Biochemist: How does a binder cover a surface where exposed hydrophobic side chains sit among acidic and basic ones? That is the problem posed by this bacterial polymerase beta nucleotidyltransferase domain-containing protein.

The target sequence is: MNTEFGLSDPVKKKLLSVLEKHPAIKRALIYGSRAKGNYREGSDIDMALFGENLETGELMTILNEIDDLLLPYTLDLSIYHHLKNDRLKEHIDRAGKVFYEKKTERV

The starting 70-residue minibinder is: MSRKEKLKAAILRIMSEAFDAVDGYFKNNFGDLYDQPPTDESEAIAAIFREMKRRVEYGAERLYRKVDAL

Here is the predicted structure of the unmutated complex.
């Protein structure tokens, strides 16, 4: 079936519906085993959120909204500009795959 | 600002700092796990840190609701 990142289309659409409600999110990348394709059954979805105005309080709200979707997956969300580990940031930059990108609004 | 608003702001700030501390510790000290194939051990380590973050998030949500009930 549709197994991009090991996720079905209905699951991806549900996740996108949550991300779209948060204007501060400019982009979301999936990284880790699901981006590399070497994930195991039950592996987390590792996702990095991009947005200079994102703060942890909004991240916790996003996690709570995703929990309400009752998906059979667990997300590990991080805010990219909060990350301090250079090797992890390089991994995300090199191997991360775009999951969501906010469209630019017209004037 | 009302006492409720001050209390909500304090909960948000303090719980956000705790969330960031857990996440930062994992990313800084176990970040090499992202470059390796998953194992039973690496999945268990990640699950422990994920659970710590989720407990912080659930605690913040519950406390926020308690403030609303005042």
């Amino acid at each position: 079936m549709n197994t991009e990142f090991g996720l079905s289309d209905p699951v991806k659409k549900k996740l996108l519906s949550v991300l779209e409600k948060h204007p501060a999110i400019k982009r979301a990348l999936i990284y880790g085993s699901r981006a590399k394709g070497n994930y195991r059954e039950g592996s987390d979805i590792d996702m990095a959120l991009f947005g200079e105005n994102l703060e942890t309080g909004e991240l916790m709200t996003i996690l709570n909204e995703i929990d309400d979707l009752l998906l059979p997956y667990t997300l590990d969300l991080s805010i990219y500009h909060h990350l301090k580990n250079d090797r992890l940031k390089e991994h995300i930059d090199r191997a991360g795959k775009v999951f969501y990108e906010k469209k630019t609004e017209r004037v | 600002m009302s006492r409720k608003e001050k209390l909500k702001a304090a909960i948000l700030r303090i719980m956000s700092e705790a969330f960031d501390a857990v996440d930062g510790y994992f990313k800084n000290n176990f970040g090499d796990l992202y470059d390796q194939p998953p194992t039973d051990e690496s999945e268990a380590i990640a699950a422990i840190f994920r659970e710590m973050k989720r407990r912080v998030e659930y605690g913040a949500e519950r406390l926020y609701r308690k403030v609303d009930a005042l």

Structural biologist: Every structure here is a computed model, and every binding outcome is a prediction from those models, not a measurement.

Biochemist: Do the binder mutations Phe19 to Met and Pro38 to Thr reduce predicted binding?

Structural biologist: Yes, sharply. Originally, Phe19 in helix 1 nestles against target Thr56, Leu59, Met60 and Leu63, while loop residue Pro38 meets target Ser33, Asn38 and Arg40. The variant has no reliable pose, and neither mutation can be blamed alone.

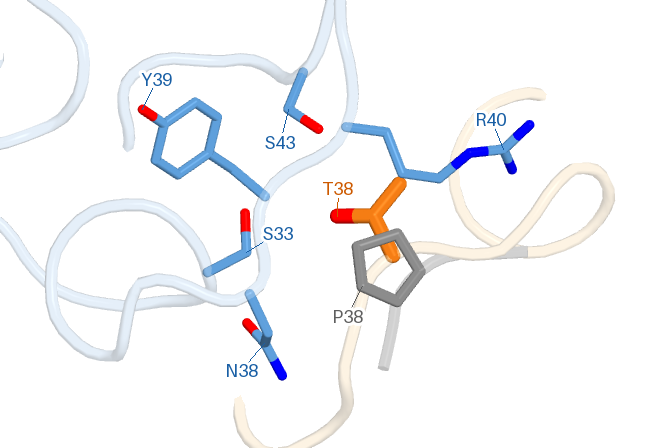
Pro38 to Thr overlaid on the earlier pose, with the old side chain gray, the new orange, and target Ser33, Asn38 and Arg40 blue. Here and below, any dashes link polar atoms that lie close in one sampled model; the text follows the consensus of the predictions, so the two can differ.

Biochemist: Is the design with Ser16 to Trp and Asp20 to Gln worse than the start?

Structural biologist: Yes, it is predicted to be worse. Both original helix 1 residues touch target Thr56, Asp20 with a hydrogen bond. Larger replacements may crowd it, but their placement is uncertain.

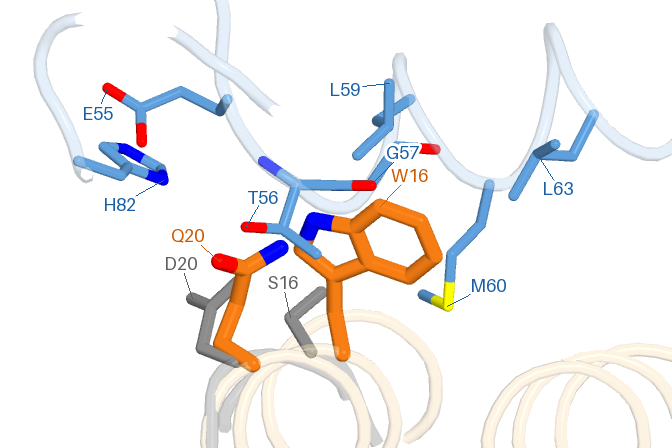
Ser16 to Trp and Asp20 to Gln overlaid on the earlier pose, near target Thr56.

Biochemist: Is Glu57 to Tyr an upgrade?

Structural biologist: Yes, a large predicted upgrade, making this the best design so far. In helix 2, Glu57 sits near the likewise negative target Asp67. Tyrosine hydrogen-bonds to that aspartate, keeps contact with target Met60 and Asn64, and reaches Leu63. Relieved repulsion and broader packing probably both help.

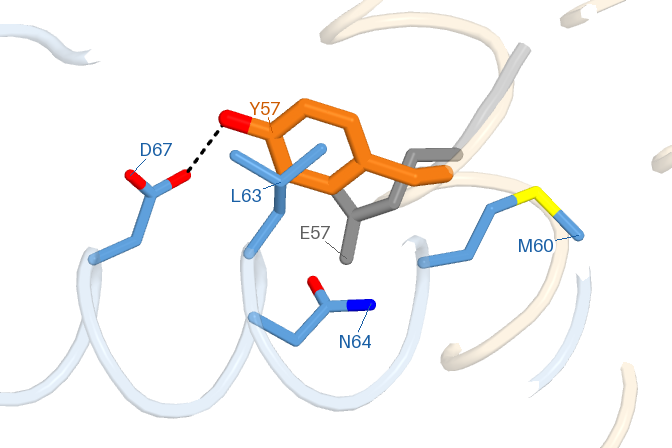
Glu57 to Tyr beside target Met60, Leu63, Asn64 and Asp67.

Biochemist: Suppose someone adds Glu43 to Met and Ala60 to Arg. Is that an upgrade?

Structural biologist: Yes, a predicted upgrade, and both helix 2 mutations carry forward. Met43 trades a hydrogen bond to target Ser43 for contact with Gly42. Unlike alanine, Arg60 reaches the target, touching Met60 and hydrogen-bonding to Thr61 and the Gly57 backbone. Either mutation could be responsible.

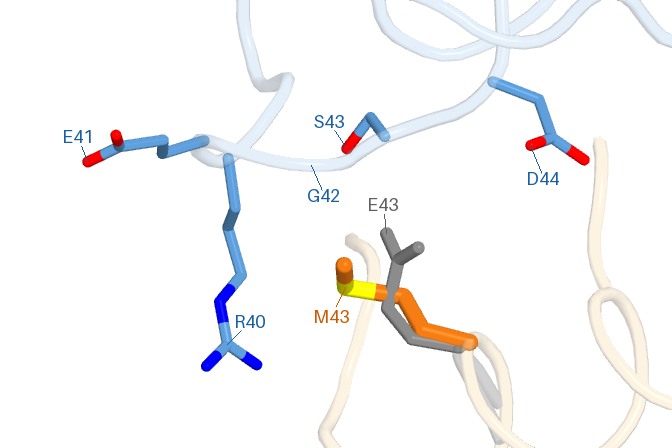
Glu43 to Met beside target Arg40, Gly42 and Ser43.

Biochemist: Does Tyr57 to Arg reduce predicted binding?

Structural biologist: No, it holds, though Tyr57 stays. Arginine still lies against target Met60 and Leu63 and forms a salt bridge with Asp67, which binder Arg54 loses. Its long stem and charged tip apparently substitute for tyrosine's ring and hydroxyl.

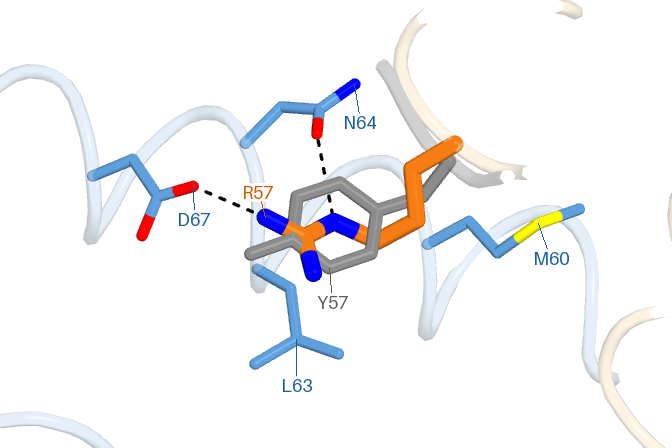
Tyr57 to Arg beside target Met60, Leu63 and Asp67.

Biochemist: Is Lys27 to Gln with Tyr57 to Ile worse than the best design so far?

Structural biologist: Yes, worse in the predictions. In helix 1, Gln27 lacks lysine's salt bridge to target Asp76 and hydrogen bond to Ser78. Ile57 retains hydrophobic packing but loses target Asp67. Either polar loss could matter.

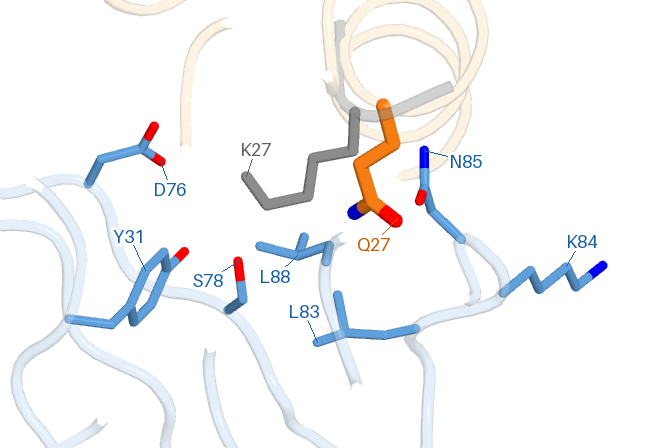
Lys27 to Gln near target Asp76 and Ser78.

Biochemist: Is Asp23 to Tyr an upgrade?

Structural biologist: No, a large predicted downgrade. This helix 1 mutation removes a negative charge near target Asp76 and adds contacts with Ser78 and Leu83. However, binder Lys27 loses its hydrogen bond to that serine, so the ring may disrupt its neighbors.

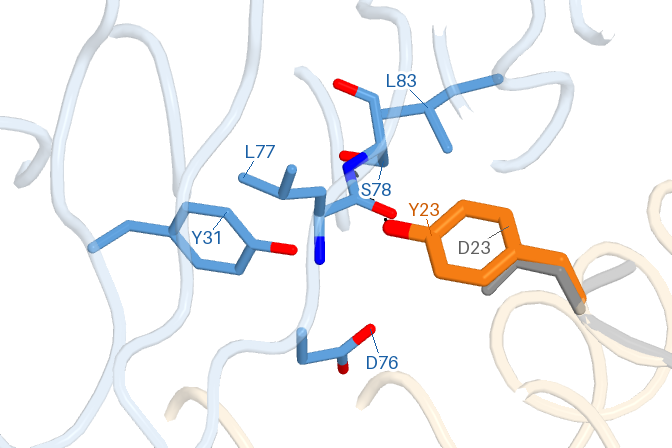
Asp23 to Tyr near target Asp76, Ser78 and Leu83.

Biochemist: Suppose someone tries Ser16 to Arg and Arg60 to Leu. Would that help?

Structural biologist: No, predicted binding falls steeply. Leucine cannot make Arg60's side-chain hydrogen bonds, and Arg16 may crowd target Thr56. Without a dependable pose, both explanations are conjecture.

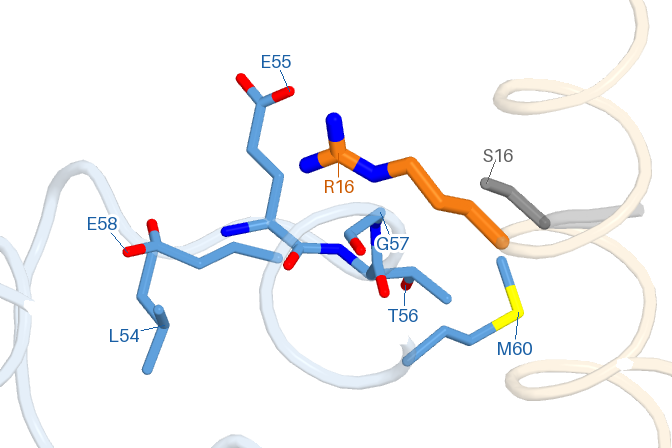
Ser16 to Arg overlaid on the earlier pose, near target Thr56 and Gly57.

Biochemist: Do Asp40 to Glu and Tyr57 to Ala reduce predicted binding?

Structural biologist: Yes, they do. In helix 2, Glu40 loses aspartate's salt bridge to target Arg40, while Ala57 no longer reaches target Leu63 or Asp67. Both losses plausibly contribute.

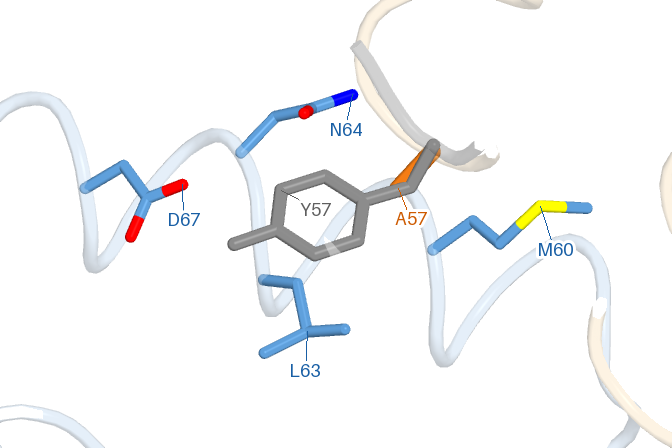
Tyr57 to Ala near target Met60, Leu63 and Asp67.

Biochemist: Is the design with Ala9 to Arg and Tyr58 to Lys worse?

Structural biologist: No, it is predicted to be comparable, and neither is kept. Position 9 in helix 1 stays off the interface. Tyr58 in helix 2 only grazes target Asn64; lysine hydrogen-bonds to it and pairs with target Asp67, without evident benefit.

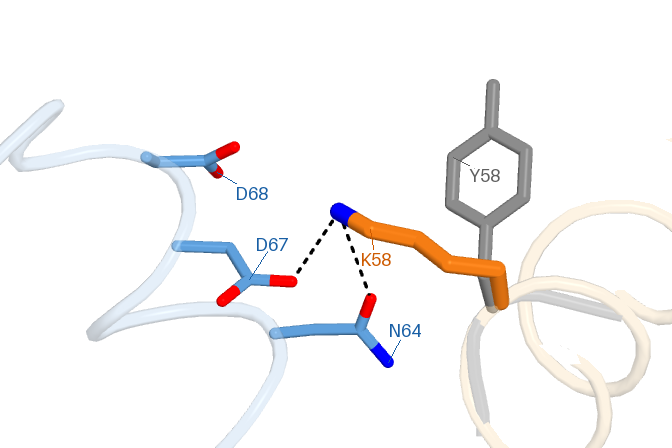
Tyr58 to Lys beside target Asn64 and Asp67.

Biochemist: Is Phe19 to Tyr with Ala44 to Arg an upgrade?

Structural biologist: No, more of a predicted sidegrade, so neither carries forward. Tyr19 preserves phenylalanine's contacts, suggesting the shared ring suits this patch. Position 44 in helix 2 makes no lasting contact either way.

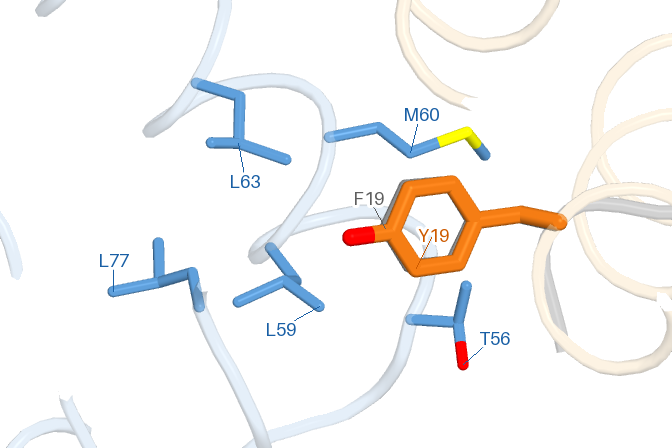
Phe19 to Tyr against target Thr56, Leu59, Met60 and Leu63.

Biochemist: Suppose someone swaps Asp35 to Leu and Thr39 to Lys. Would that be an upgrade?

Structural biologist: No, the prediction is a wash, and both are dropped. In helix 1, Leu35 exchanges salt bridges with target Lys36 and Arg94 for packing against Arg87 and His91, perhaps an even trade. Binder loop position 39 still just brushes target Arg40.

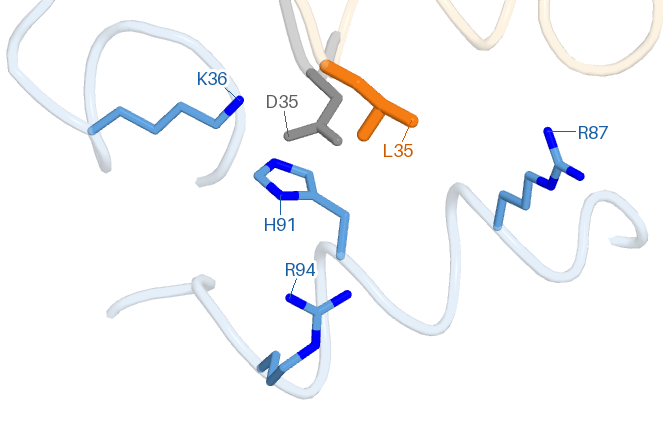
Asp35 to Leu among target Lys36, Arg87, His91 and Arg94.

Biochemist: Do Lys27 to Ala and Pro38 to Ala reduce predicted binding?

Structural biologist: Yes, greatly. Ala27 keeps only target Asn85, losing Asp76, Ser78, Leu83 and Leu88. Ala38 loses proline's hold on the target loop, and binder Tyr34 loses contacts too. The damage may come from several places.

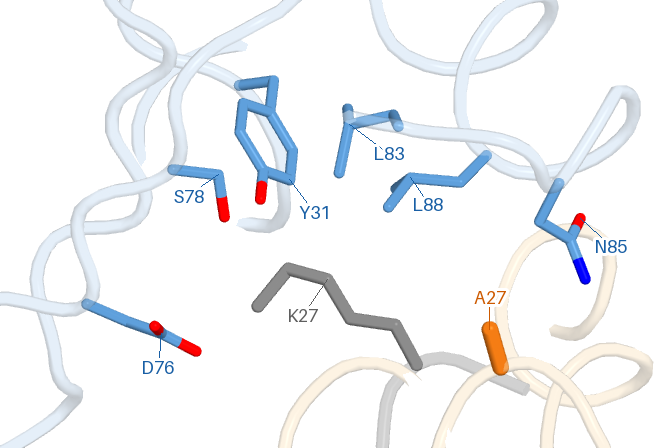
Lys27 to Ala near target Asp76, Ser78 and Asn85.

Biochemist: Is Leu12 to Asn with Phe26 to Gln worse than the best design so far?

Structural biologist: No, it is predicted to be better, and both helix 1 mutations are kept. Position 12 remains marginal near target Gly57. Gln26 hydrogen-bonds to target Asp76, which phenylalanine only skims, and binder Asp23 gains a hydrogen bond to target Ser78. An amide plausibly suits that carboxylate, though neither mutation is tested alone.

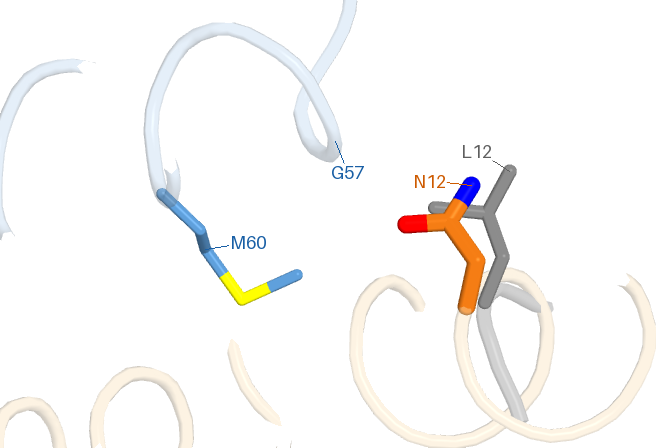
Leu12 to Asn near target Gly57 and Met60.

Biochemist: Is Tyr34 to Arg with Arg54 to Asn an upgrade?

Structural biologist: No, a predicted downgrade. In helix 1, Arg34 gains salt bridges to target Asp44, Asp46 and Asp76 but loses tyrosine's contacts with Leu88 and His91. In helix 2, Asn54 gives up a faint contact with target Asp67. Perhaps the new charge pairs cannot repay the cost of shedding water.

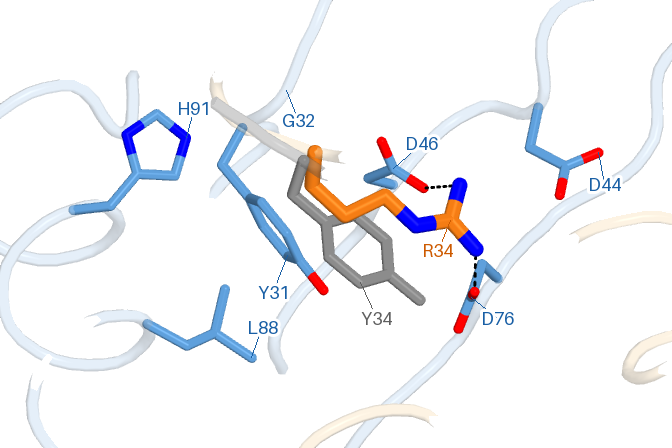
Tyr34 to Arg among target Tyr31, Asp44, Asp46 and Asp76.

Biochemist: Suppose someone changes Asp23 to Asn and Glu61 to Leu. Is that an improvement?

Structural biologist: No, predicted binding is about level, and neither is retained. Asn23 keeps the bond to target Ser78 without repelling Asp76, but binder Gln26 and Lys27 lose hydrogen bonds, possibly offsetting that relief. In helix 2, Leu61 touches target Asn64 as glutamate does.

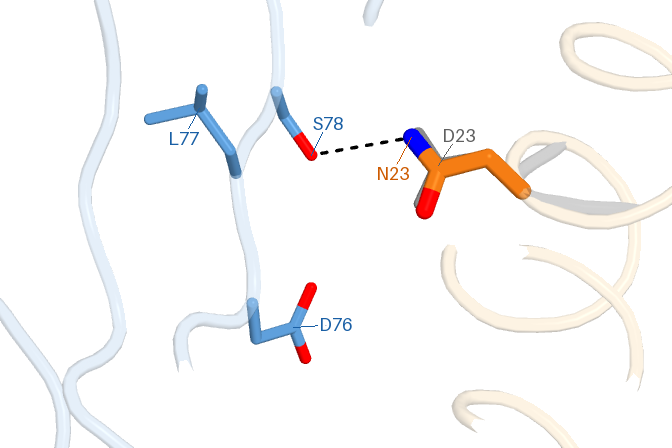
Asp23 to Asn beside target Asp76 and Ser78.

Biochemist: Do Asp35 to Glu and Tyr58 to Arg reduce predicted binding?

Structural biologist: No, it holds, leaving the best design so far unchanged. Glu35 pairs with target Arg87 instead of Lys36 and Arg94, and Arg58 adds salt bridges to target Asp67 and Asp68. The contacts don't explain the lack of gain.

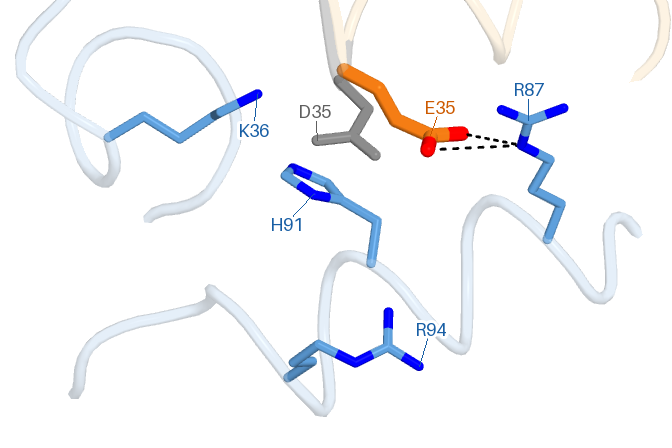
Asp35 to Glu among target Lys36, Arg87, His91 and Arg94.

Biochemist: Is the design with Phe19 to Leu and Pro37 to Val worse?

Structural biologist: Yes, predicted to be far worse, with no trustworthy pose. Leucine may cover the hydrophobic patch less well than a ring. Binder Pro37 hardly touches target Asn38, but replacing it could loosen the binder's loop.

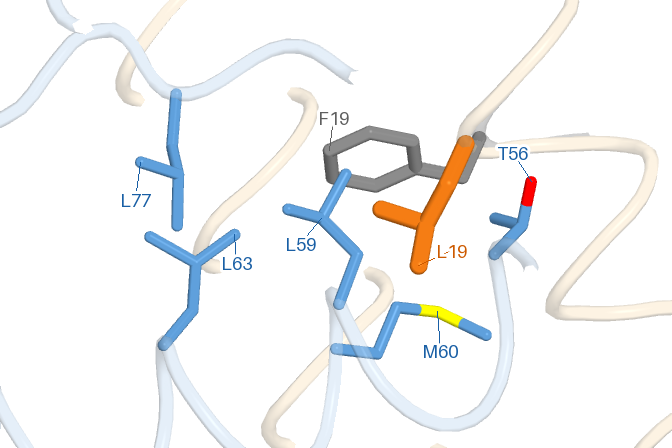
Phe19 to Leu overlaid on the earlier pose, near target Leu59, Met60 and Leu63.

Biochemist: Which design is best overall?

Structural biologist: The one combining Glu57 to Tyr, Glu43 to Met, Ala60 to Arg, Leu12 to Asn and Phe26 to Gln. It is predicted to bind far better than the start, with a confidently modeled interface.

Its sequence is: MSRKEKLKAAINRIMSEAFDAVDGYQKNNFGDLYDQPPTDESMAIAAIFREMKRRVYYGRERLYRKVDAL

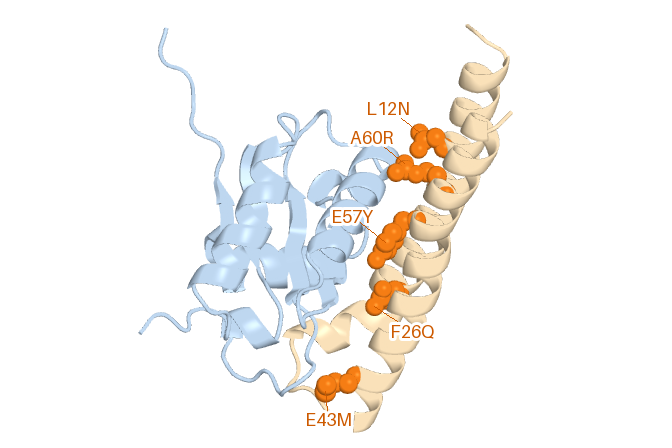
The final complex, with the target pale blue, the binder pale orange, and side chains differing from the start as orange spheres.

Biochemist: So what does this target want from a binder?

Structural biologist: The predictions most clearly favor tyrosine or arginine at binder position 57, covering target Met60 and Leu63 while bonding to Asp67. Evidence from paired mutations is less direct, but favors an aromatic ring at binder position 19, binder Gln26, Lys27 and Tyr34 around target Asp76, and binder Pro38, Asp40 and Met43 along the target's Arg40 loop. Binder Arg60 supplies hydrogen bonds beside the hydrophobic patch.

They disfavor glutamate at binder position 57, a bulky ring at 23 and possibly large side chains at 16. Extra salt bridges alone promise little: designs adding them at 58 stay level, and the one adding them at 34 fares worse.